Designing a nanobody against a Knr4/Smi1-like protein

A tryptophan sits on a loop of the target, a Knr4/Smi1-like domain-containing protein from Lachnospiraceae, with leucines and glutamates for neighbours. Every structure here, like every gain, loss or tie, is a computed estimate rather than a measurement.

Target sequence: MKEDIESKLSRFNKSTSEVLFHSEKYGDFDKYINEAISGEGFIGEDNYLLLWEKDEIEELNDAYETQEFLSDIILIGSDGGDMAYGINKNGDYIEVPFIGMDDSEVAVVAANFEELIMFVAKKD

Starting nanobody: EVQLVESGGGLVQAGGSLRLSCVASGITLNSNANAWYRQPPGNERDWVATIEGSITRYADSVKGRFTVSRDNAKNTLYLQMNSLEPEDTATYYCWDGANKIWGQGTLVTVSS

Here is the predicted structure of the unmutated complex.
């Protein structure tokens, strides 16, 4: 499992930024966001993963109007295309389309970073 | 059909500048992620820069020297490369996240 994860991360560039997330608007997520990995790159062979820097997250959630369309979710990244990734109030990772964003389209995909990487690696 | 076509590569002396273009056809570049990668001779493809919405990111090796931008009216992604160094020599590829496609690449050679 850990060796498999390391090979899948070989083209993923983890952020080295020490900037912390803090938001009154999204404040319930501060802990989860600050524990989450930021970075970008390819997972496994061909699946892109973009996890936004901590100082970008509030601005991007404002731009996507996340609080208008989703309950108790903050977006943290994307697959570089049509799908956004976020974290819910339980600290689980979710996936939702950018177009037609709605609670009914949310899928919980991972409970931690390693599971997220496995999920992304298996996407078609 | 649907494709990305890079251009603007060539031979340049160290310290010089080039601007690469990536023209999309069959699709519209928009707020999705677009990226530049490069493949030095005999090496793997390395990330250079990404633009998603208004946010840009750069590899440490190019920060302050390269600028990625997108012109929606021209359906074109750009990479402005300044203060070029011999280690910037590579084939440069653009990538579109919405359609998960790559361009064919344009060669940049930086001579000392």
């Amino acid at each position: 499992m850990k060796e498999d994860i390391e090979s899948k991360l070989s083209r993923f560039n983890k952020s080295t930024s020490e900037v912390l997330f803090h938001s009154e608007k999204y404040g319930d997520f501060d802990k989860y966001i600050n524990e989450a990995i930021s970075g970008e790159g390819f997972i496994g062979e061909d699946n892109y993963l973009l996890l936004w820097e901590k100082d970008e997250i509030e601005e991007l959630n404002d731009a996507y109007e996340t609080q208008e369309f989703l309950s108790d979710i903050i977006l943290i990244g994307s697959d570089g295309g049509d799908m956004a990734y976020g974290i819910n109030k339980n600290g689980d990772y979710i996936e939702v389309p950018f177009i037609g964003m709605d609670d009914s389209e949310v899928a919980v995909v991972a409970a931690n970073f390693e599971e997220l990487i496995m999920f992304v690696a298996k996407k078609d | 059909e649907v494709q990305l076509v890079e251009s603007g590569g060539g031979l340049v002396q160290a310290g010089g500048s080039l601007r690469l273009s990536c023209v999309a056809s069959g699709i519209t570049l928009n707020s999705n992620a677009n990226a530049w990668y490069r493949q030095p001779p005999g090496n793997e493809r390395d990330w250079v820069a990404t633009i998603e919405g208004s946010i840009t990111r750069y590899a440490d090796s190019v920060k302050g020297r390269f600028t990625v931008s997108r012109d929606n009216a021209k359906n074109t992604l750009y990479l402005q490369m300044n203060s070029l160094e011999p280690e910037d020599t590579a084939t440069y590829y653009c990538w579109d996240g919405a359609n998960k496609i790559w361009g064919q690449g344009t060669l940049v050679t930086v001579s000392s």

Numbering runs sequentially along each chain, not by an antibody scheme. At the start, the binder's CDR2 loop meets that tryptophan, target W52, while CDR1 lies against target G80 and G81, and CDR3 and the framework share target F42. Each round makes one or more swaps in the reference, meaning the best design so far.

1. Is G97->Q better, worse or the same as the reference for binding? Far worse, by prediction. In CDR3, binder G97 only grazes target G80 and G81, and with glutamine the nanobody has no reliable placement. Perhaps there is no room for a side chain, or the loop needs a backbone shape that favors glycine. G97 stays.

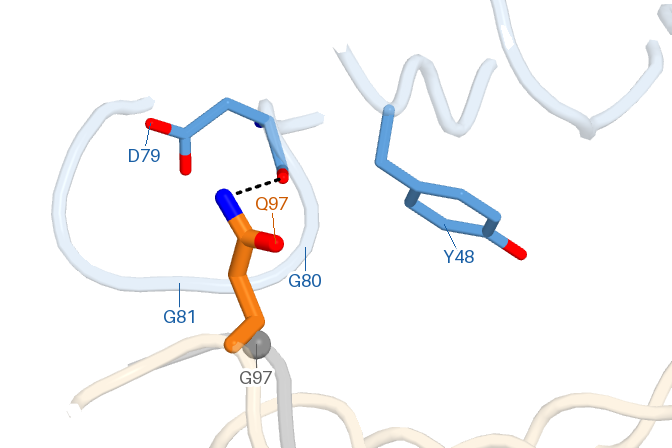
G97->Q, with the old residue gray, the new one orange, and target Y48, D79, G80 and G81 blue. The close-ups each come from a single predicted structure, whose polar contacts are dashed; the text goes by what most predictions agree on, which may be fewer bonds.

2. Is A98->K a gain or a loss for binding? Seemingly neither; the prediction is a wash. Binder A98, in CDR3, brushes target G80 and G81. Lysine makes a backbone-to-backbone hydrogen bond with target G80 and rests against target D82. These contacts do not explain the tie, and alanine stays.

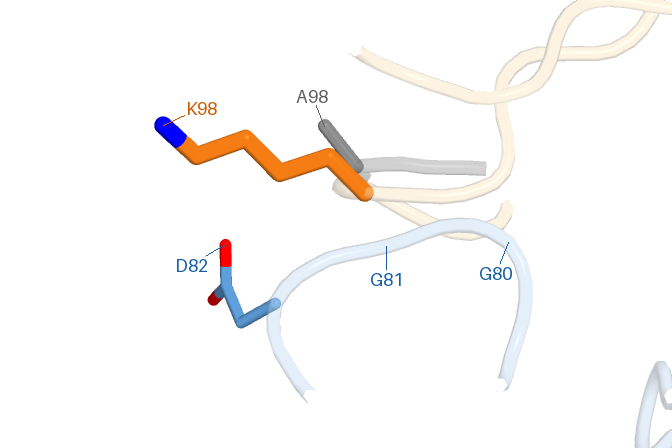
A98->K beside target G80, G81 and D82.

3. What does T50->W + G97->Q + A98->H do to the strength of the complex? It is predicted to weaken it greatly. Binder T50, in CDR2, hydrogen-bonds to target Y48 in the reference, but the variant has no dependable pose. G97->Q is damaging by itself, so the other swaps cannot be judged. All are dropped.

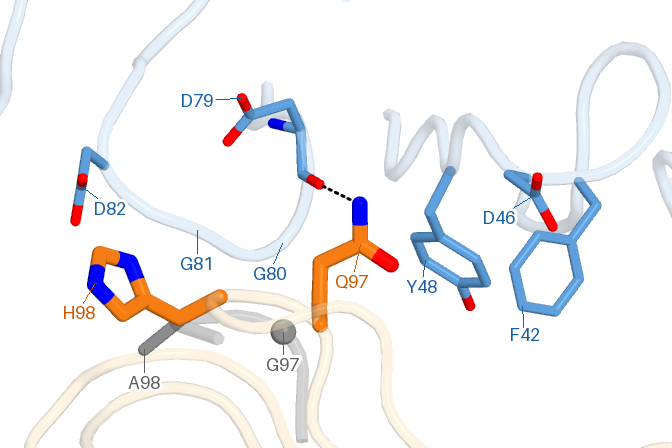
G97->Q and A98->H near target F42, Y48, G80, G81 and D82.

4. Does N32->F hurt or help binding? It helps, as modelled. In CDR1, binder N32 touches target G81 and hydrogen-bonds to its backbone. Phenylalanine gives up that bond but lies against target G81, D82 and F98. Covering an aromatic neighbour with a nonpolar ring probably repays the loss. F32 enters the reference.

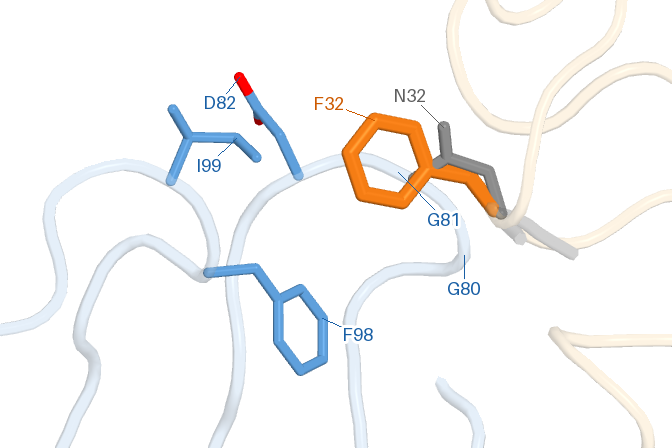
N32->F among target G81, D82, F98 and I99.

5. Is A98->L better, worse or the same for binding? Better, by prediction. Where alanine skims target G80 and G81, leucine settles against target G81 and D82, and binder F32 now also reaches target I99. Since lysine meets target D82 without benefit, the gain may come from leucine's nonpolar shape and a better seating of F32. L98 is carried forward.

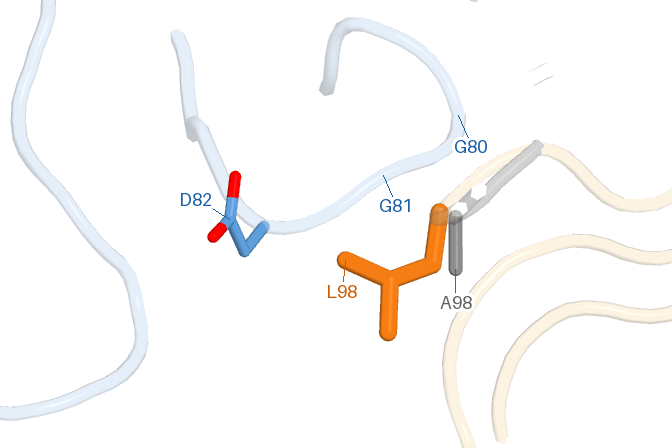
A98->L beside target G80, G81 and D82.

6. Is T56->L + G97->V + L98->F a gain or a loss? Seemingly a large loss in predicted binding. In the reference, binder T56 in CDR2 hardly reaches target E56, while binder L98 rests on target G81 and D82. The variant cannot be placed with confidence. Losing G97 is a plausible cause, though not isolated here, and the reference stands.

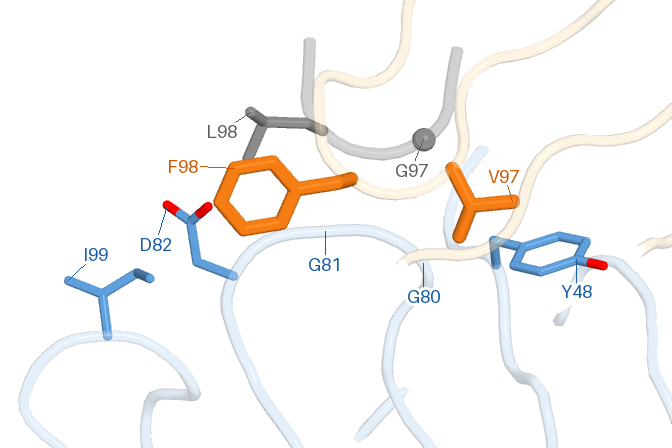
L98->F and G97->V near target Y48, G80, G81, D82 and I99.

7. What does F32->W + R57->Q + G97->P do to the strength of the complex? It sharply weakens the computed complex, leaving no trustworthy pose. In the current reference, binder R57 in CDR2 touches target L50, forms a salt bridge with target E53 and hydrogen-bonds to the target L51 backbone. Glutamine lacks the charge, tryptophan enlarges the CDR1 ring and proline restricts CDR3, so any could contribute. None is kept.

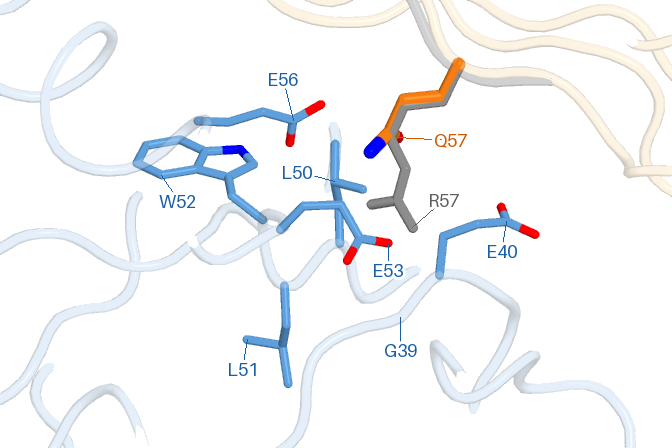
R57->Q, laid onto the earlier design's pose, near target L50, L51, W52, E53 and E56.

8. Does F32->Y + E52->A + G97->I hurt or help binding? It is expected to hurt badly, and no convincing pose emerges. Binder E52, in CDR2, lies against target L50 and hydrogen-bonds to target W52 and S78. Alanine's side chain cannot make those bonds, but its effect is tangled with the changes at F32 and G97. The reference holds.

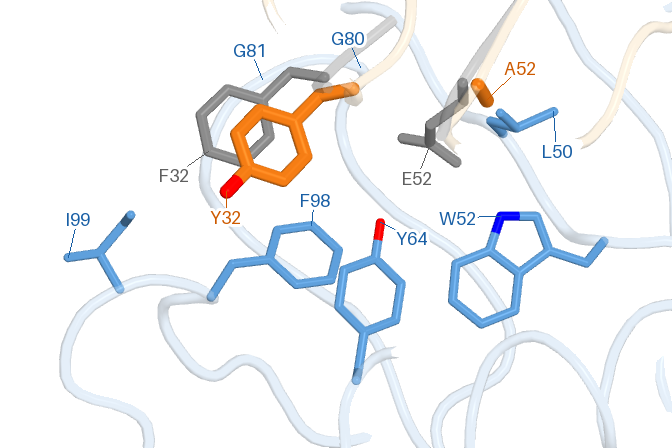
F32->Y and E52->A, laid onto the earlier design's pose, near target L50, W52, G81 and F98.

9. Is F32->N better, worse or the same as the reference? Far worse for predicted binding. The ring spans target G81, D82, F98 and I99, whereas asparagine keeps only G81 of these. This lone swap supports the reading of round 4, that reaching the target's nonpolar side chains matters. F32 stays.

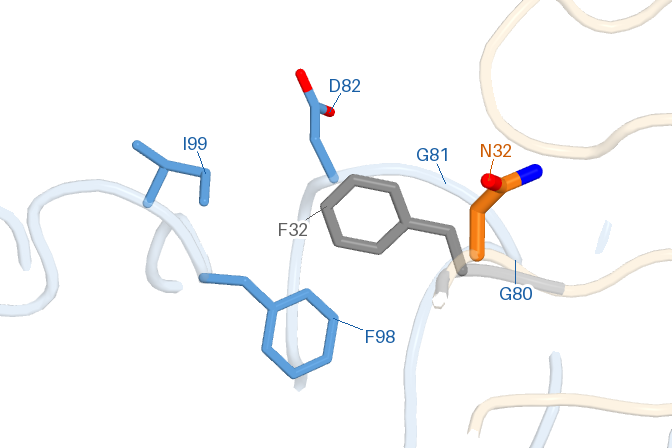
F32->N among target G81, D82, F98 and I99.

10. Is F32->E + R57->L + W95->I a gain or a loss? Seemingly a heavy loss, with no reliable pose computed. Glutamate would put negative charge near target D82, and leucine cannot form the salt bridge with target E53. Isoleucine replaces the broad CDR3 ring that covers target F42 and Y48. The blame cannot be divided, and all three are discarded.

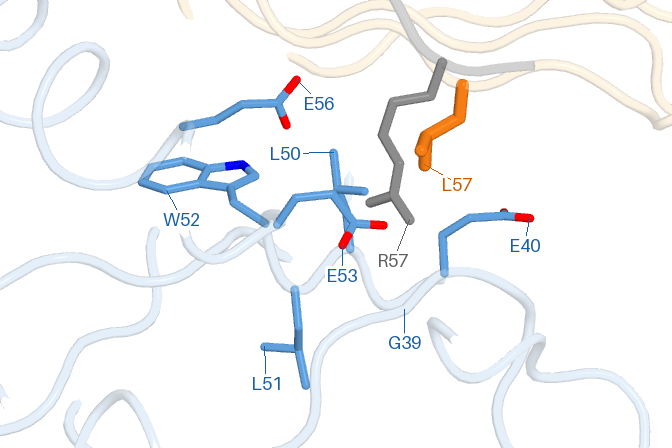
R57->L near target L50, L51, W52, E53 and E56.

11. What does N30->T + G53->D + I55->V do to the strength of the complex? It strengthens it, as modelled. Binder position 30, in CDR1, has no lasting target contact before or after. In CDR2, D53 gains a faint touch on target L60, A63 and Y64, while V55 meets target E56 and L60 just as isoleucine does. The contacts do not clearly explain the gain, and the swaps join the reference together.

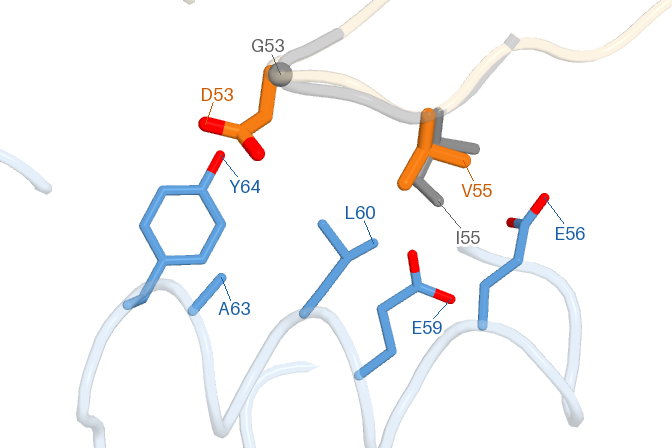
I55->V and G53->D beside target E56, E59, L60, A63 and Y64.

12. Does R57->K hurt or help binding? It hurts, by prediction. In this reference, arginine touches target L50 and forms a salt bridge with target E56. Lysine keeps both contacts and adds a bridge to target E53, so charge pairing does not account for the result. Arginine's flat end may cover this surface better. R57 stays.

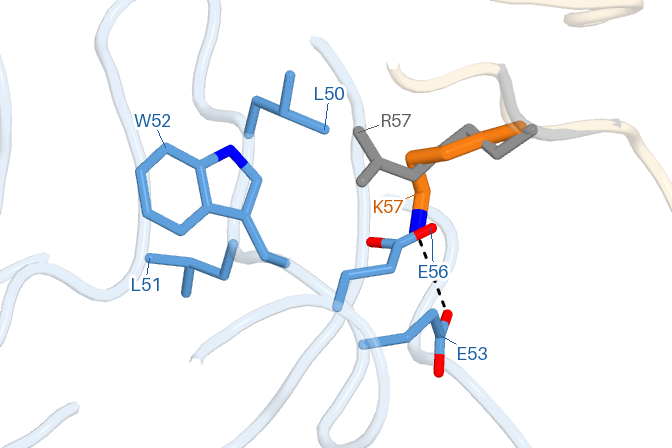
R57->K beside target L50, W52, E53 and E56.

13. Is F32->I + E52->L + G97->T better, worse or the same? Far worse for computed binding, with no credible placement. The binder gives up its ring against target F98 and I99, its hydrogen bonds to target W52 and S78, and its glycine beside target G80. Each loss could matter, and the reference is unchanged.

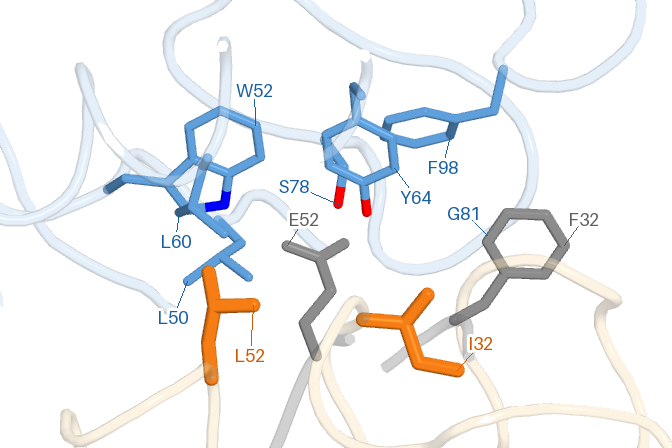
E52->L and F32->I near target L50, W52, S78, G81 and F98.

14. Is E52->L alone a gain or a loss? Seemingly a large loss in predicted binding, again without a dependable pose. Leucine might suit target L50, but its side chain cannot accept hydrogen bonds from target W52 and S78. Those bonds probably anchor CDR2, so E52 is retained.

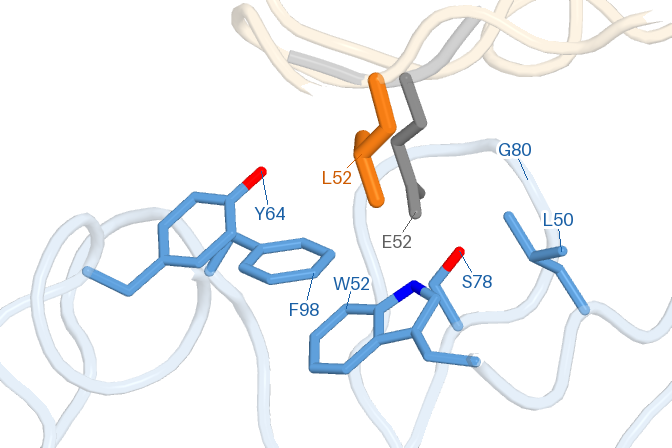
E52->L among target L50, W52, Y64 and S78.

15. What does F32->N + V55->I + L98->P do to the strength of the complex? It weakens it severely in the model, and the pose becomes uncertain. F32->N is costly alone, while I55 fits against target E56 and L60 in earlier references. Proline may add harm by bending CDR3 and removing leucine from target G81 and D82. Nothing is carried forward.

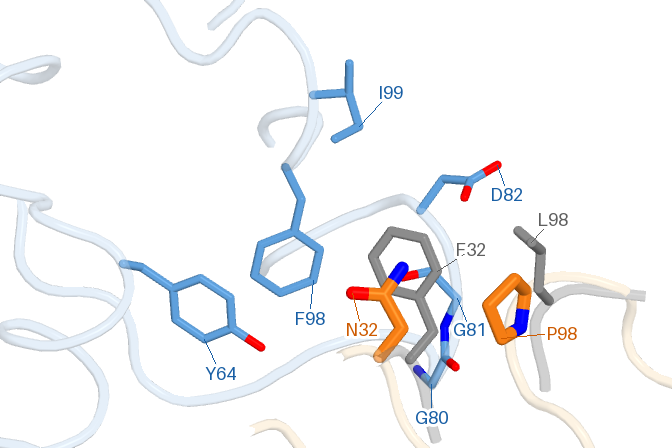
F32->N and L98->P near target G81, D82, F98 and I99.

16. Does R57->F hurt or help binding? It is predicted to help. Phenylalanine gives up the salt bridge to target E56 and lies across target L50, W52 and E53. Elsewhere, binder W47 gains contact with target N13. Despite the nearby acids, this patch seems to reward a flat, nonpolar face more than a positive charge. F57 enters the reference.

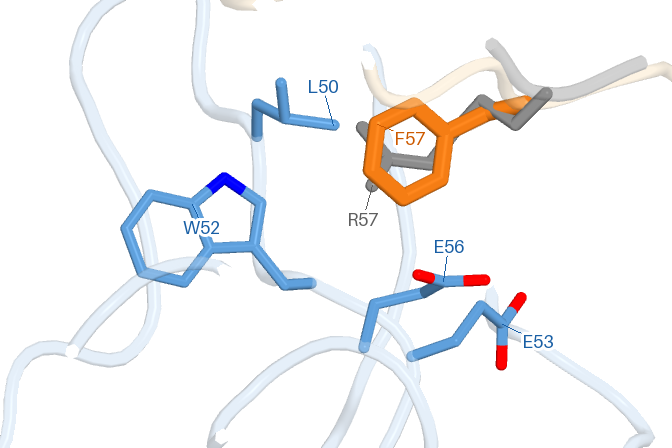
R57->F beside target L50, W52, E53 and E56.

17. Is F57->Q better, worse or the same as the reference? Worse for modelled binding. Glutamine only brushes target L50, W52, E53 and E56, and a new hydrogen bond from binder K100 to the target D124 backbone does not make up the difference. As with lysine, a narrower side chain probably covers the patch less well. F57 stays.

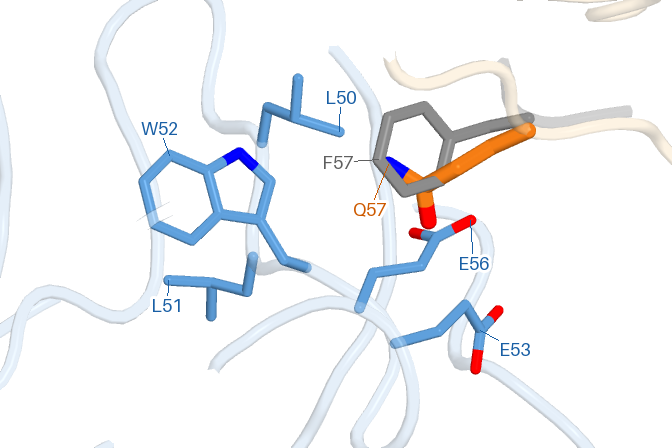
F57->Q beside target L50, W52, E53 and E56.

The best design is the reference from round 16, predicted to bind far better than the start. It carries N30->T + N32->F + G53->D + I55->V + R57->F + A98->L.

Final sequence: EVQLVESGGGLVQAGGSLRLSCVASGITLTSFANAWYRQPPGNERDWVATIEDSVTFYADSVKGRFTVSRDNAKNTLYLQMNSLEPEDTATYYCWDGLNKIWGQGTLVTVSS

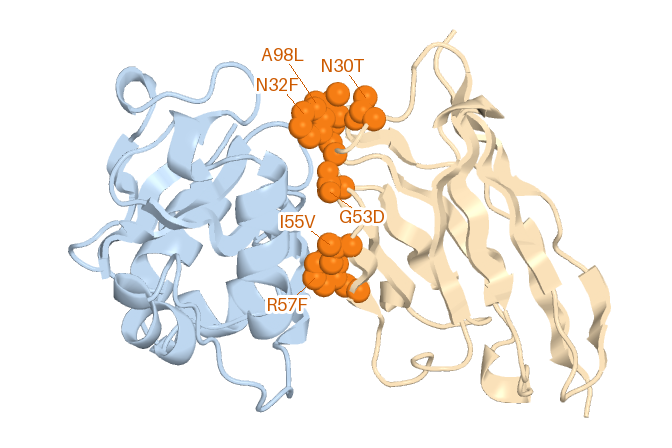
The whole final complex, with the target pale blue, the binder pale orange and the side chains that differ from the start as orange spheres.

The predictions favor nonpolar contacts arranged around a polar anchor. That anchor is binder E52, hydrogen-bonded to target W52 and S78. Phenylalanine is preferred at binder position 57, over target L50, W52 and E53, and at binder position 32, against target G81, D82, F98 and I99. Leucine at binder position 98 adds cover on target G81 and D82. Binder T30, D53 and V55 are supported only as a group.

Other contacts persist from the start without being tested singly. Binder Y37, W95 and W102 gather on target F42, binder T50 and W95 meet target Y48, binder W47 meets target E40, and the backbone of binder A33 bonds to target G80.

The predictions argue against leucine at binder position 52, asparagine at 32, and lysine or glutamine at 57, and an extra salt bridge is no guarantee of a gain. They also favor leaving binder G97 alone: every variant that replaces it loses a reliable pose, although only glutamine is tested by itself.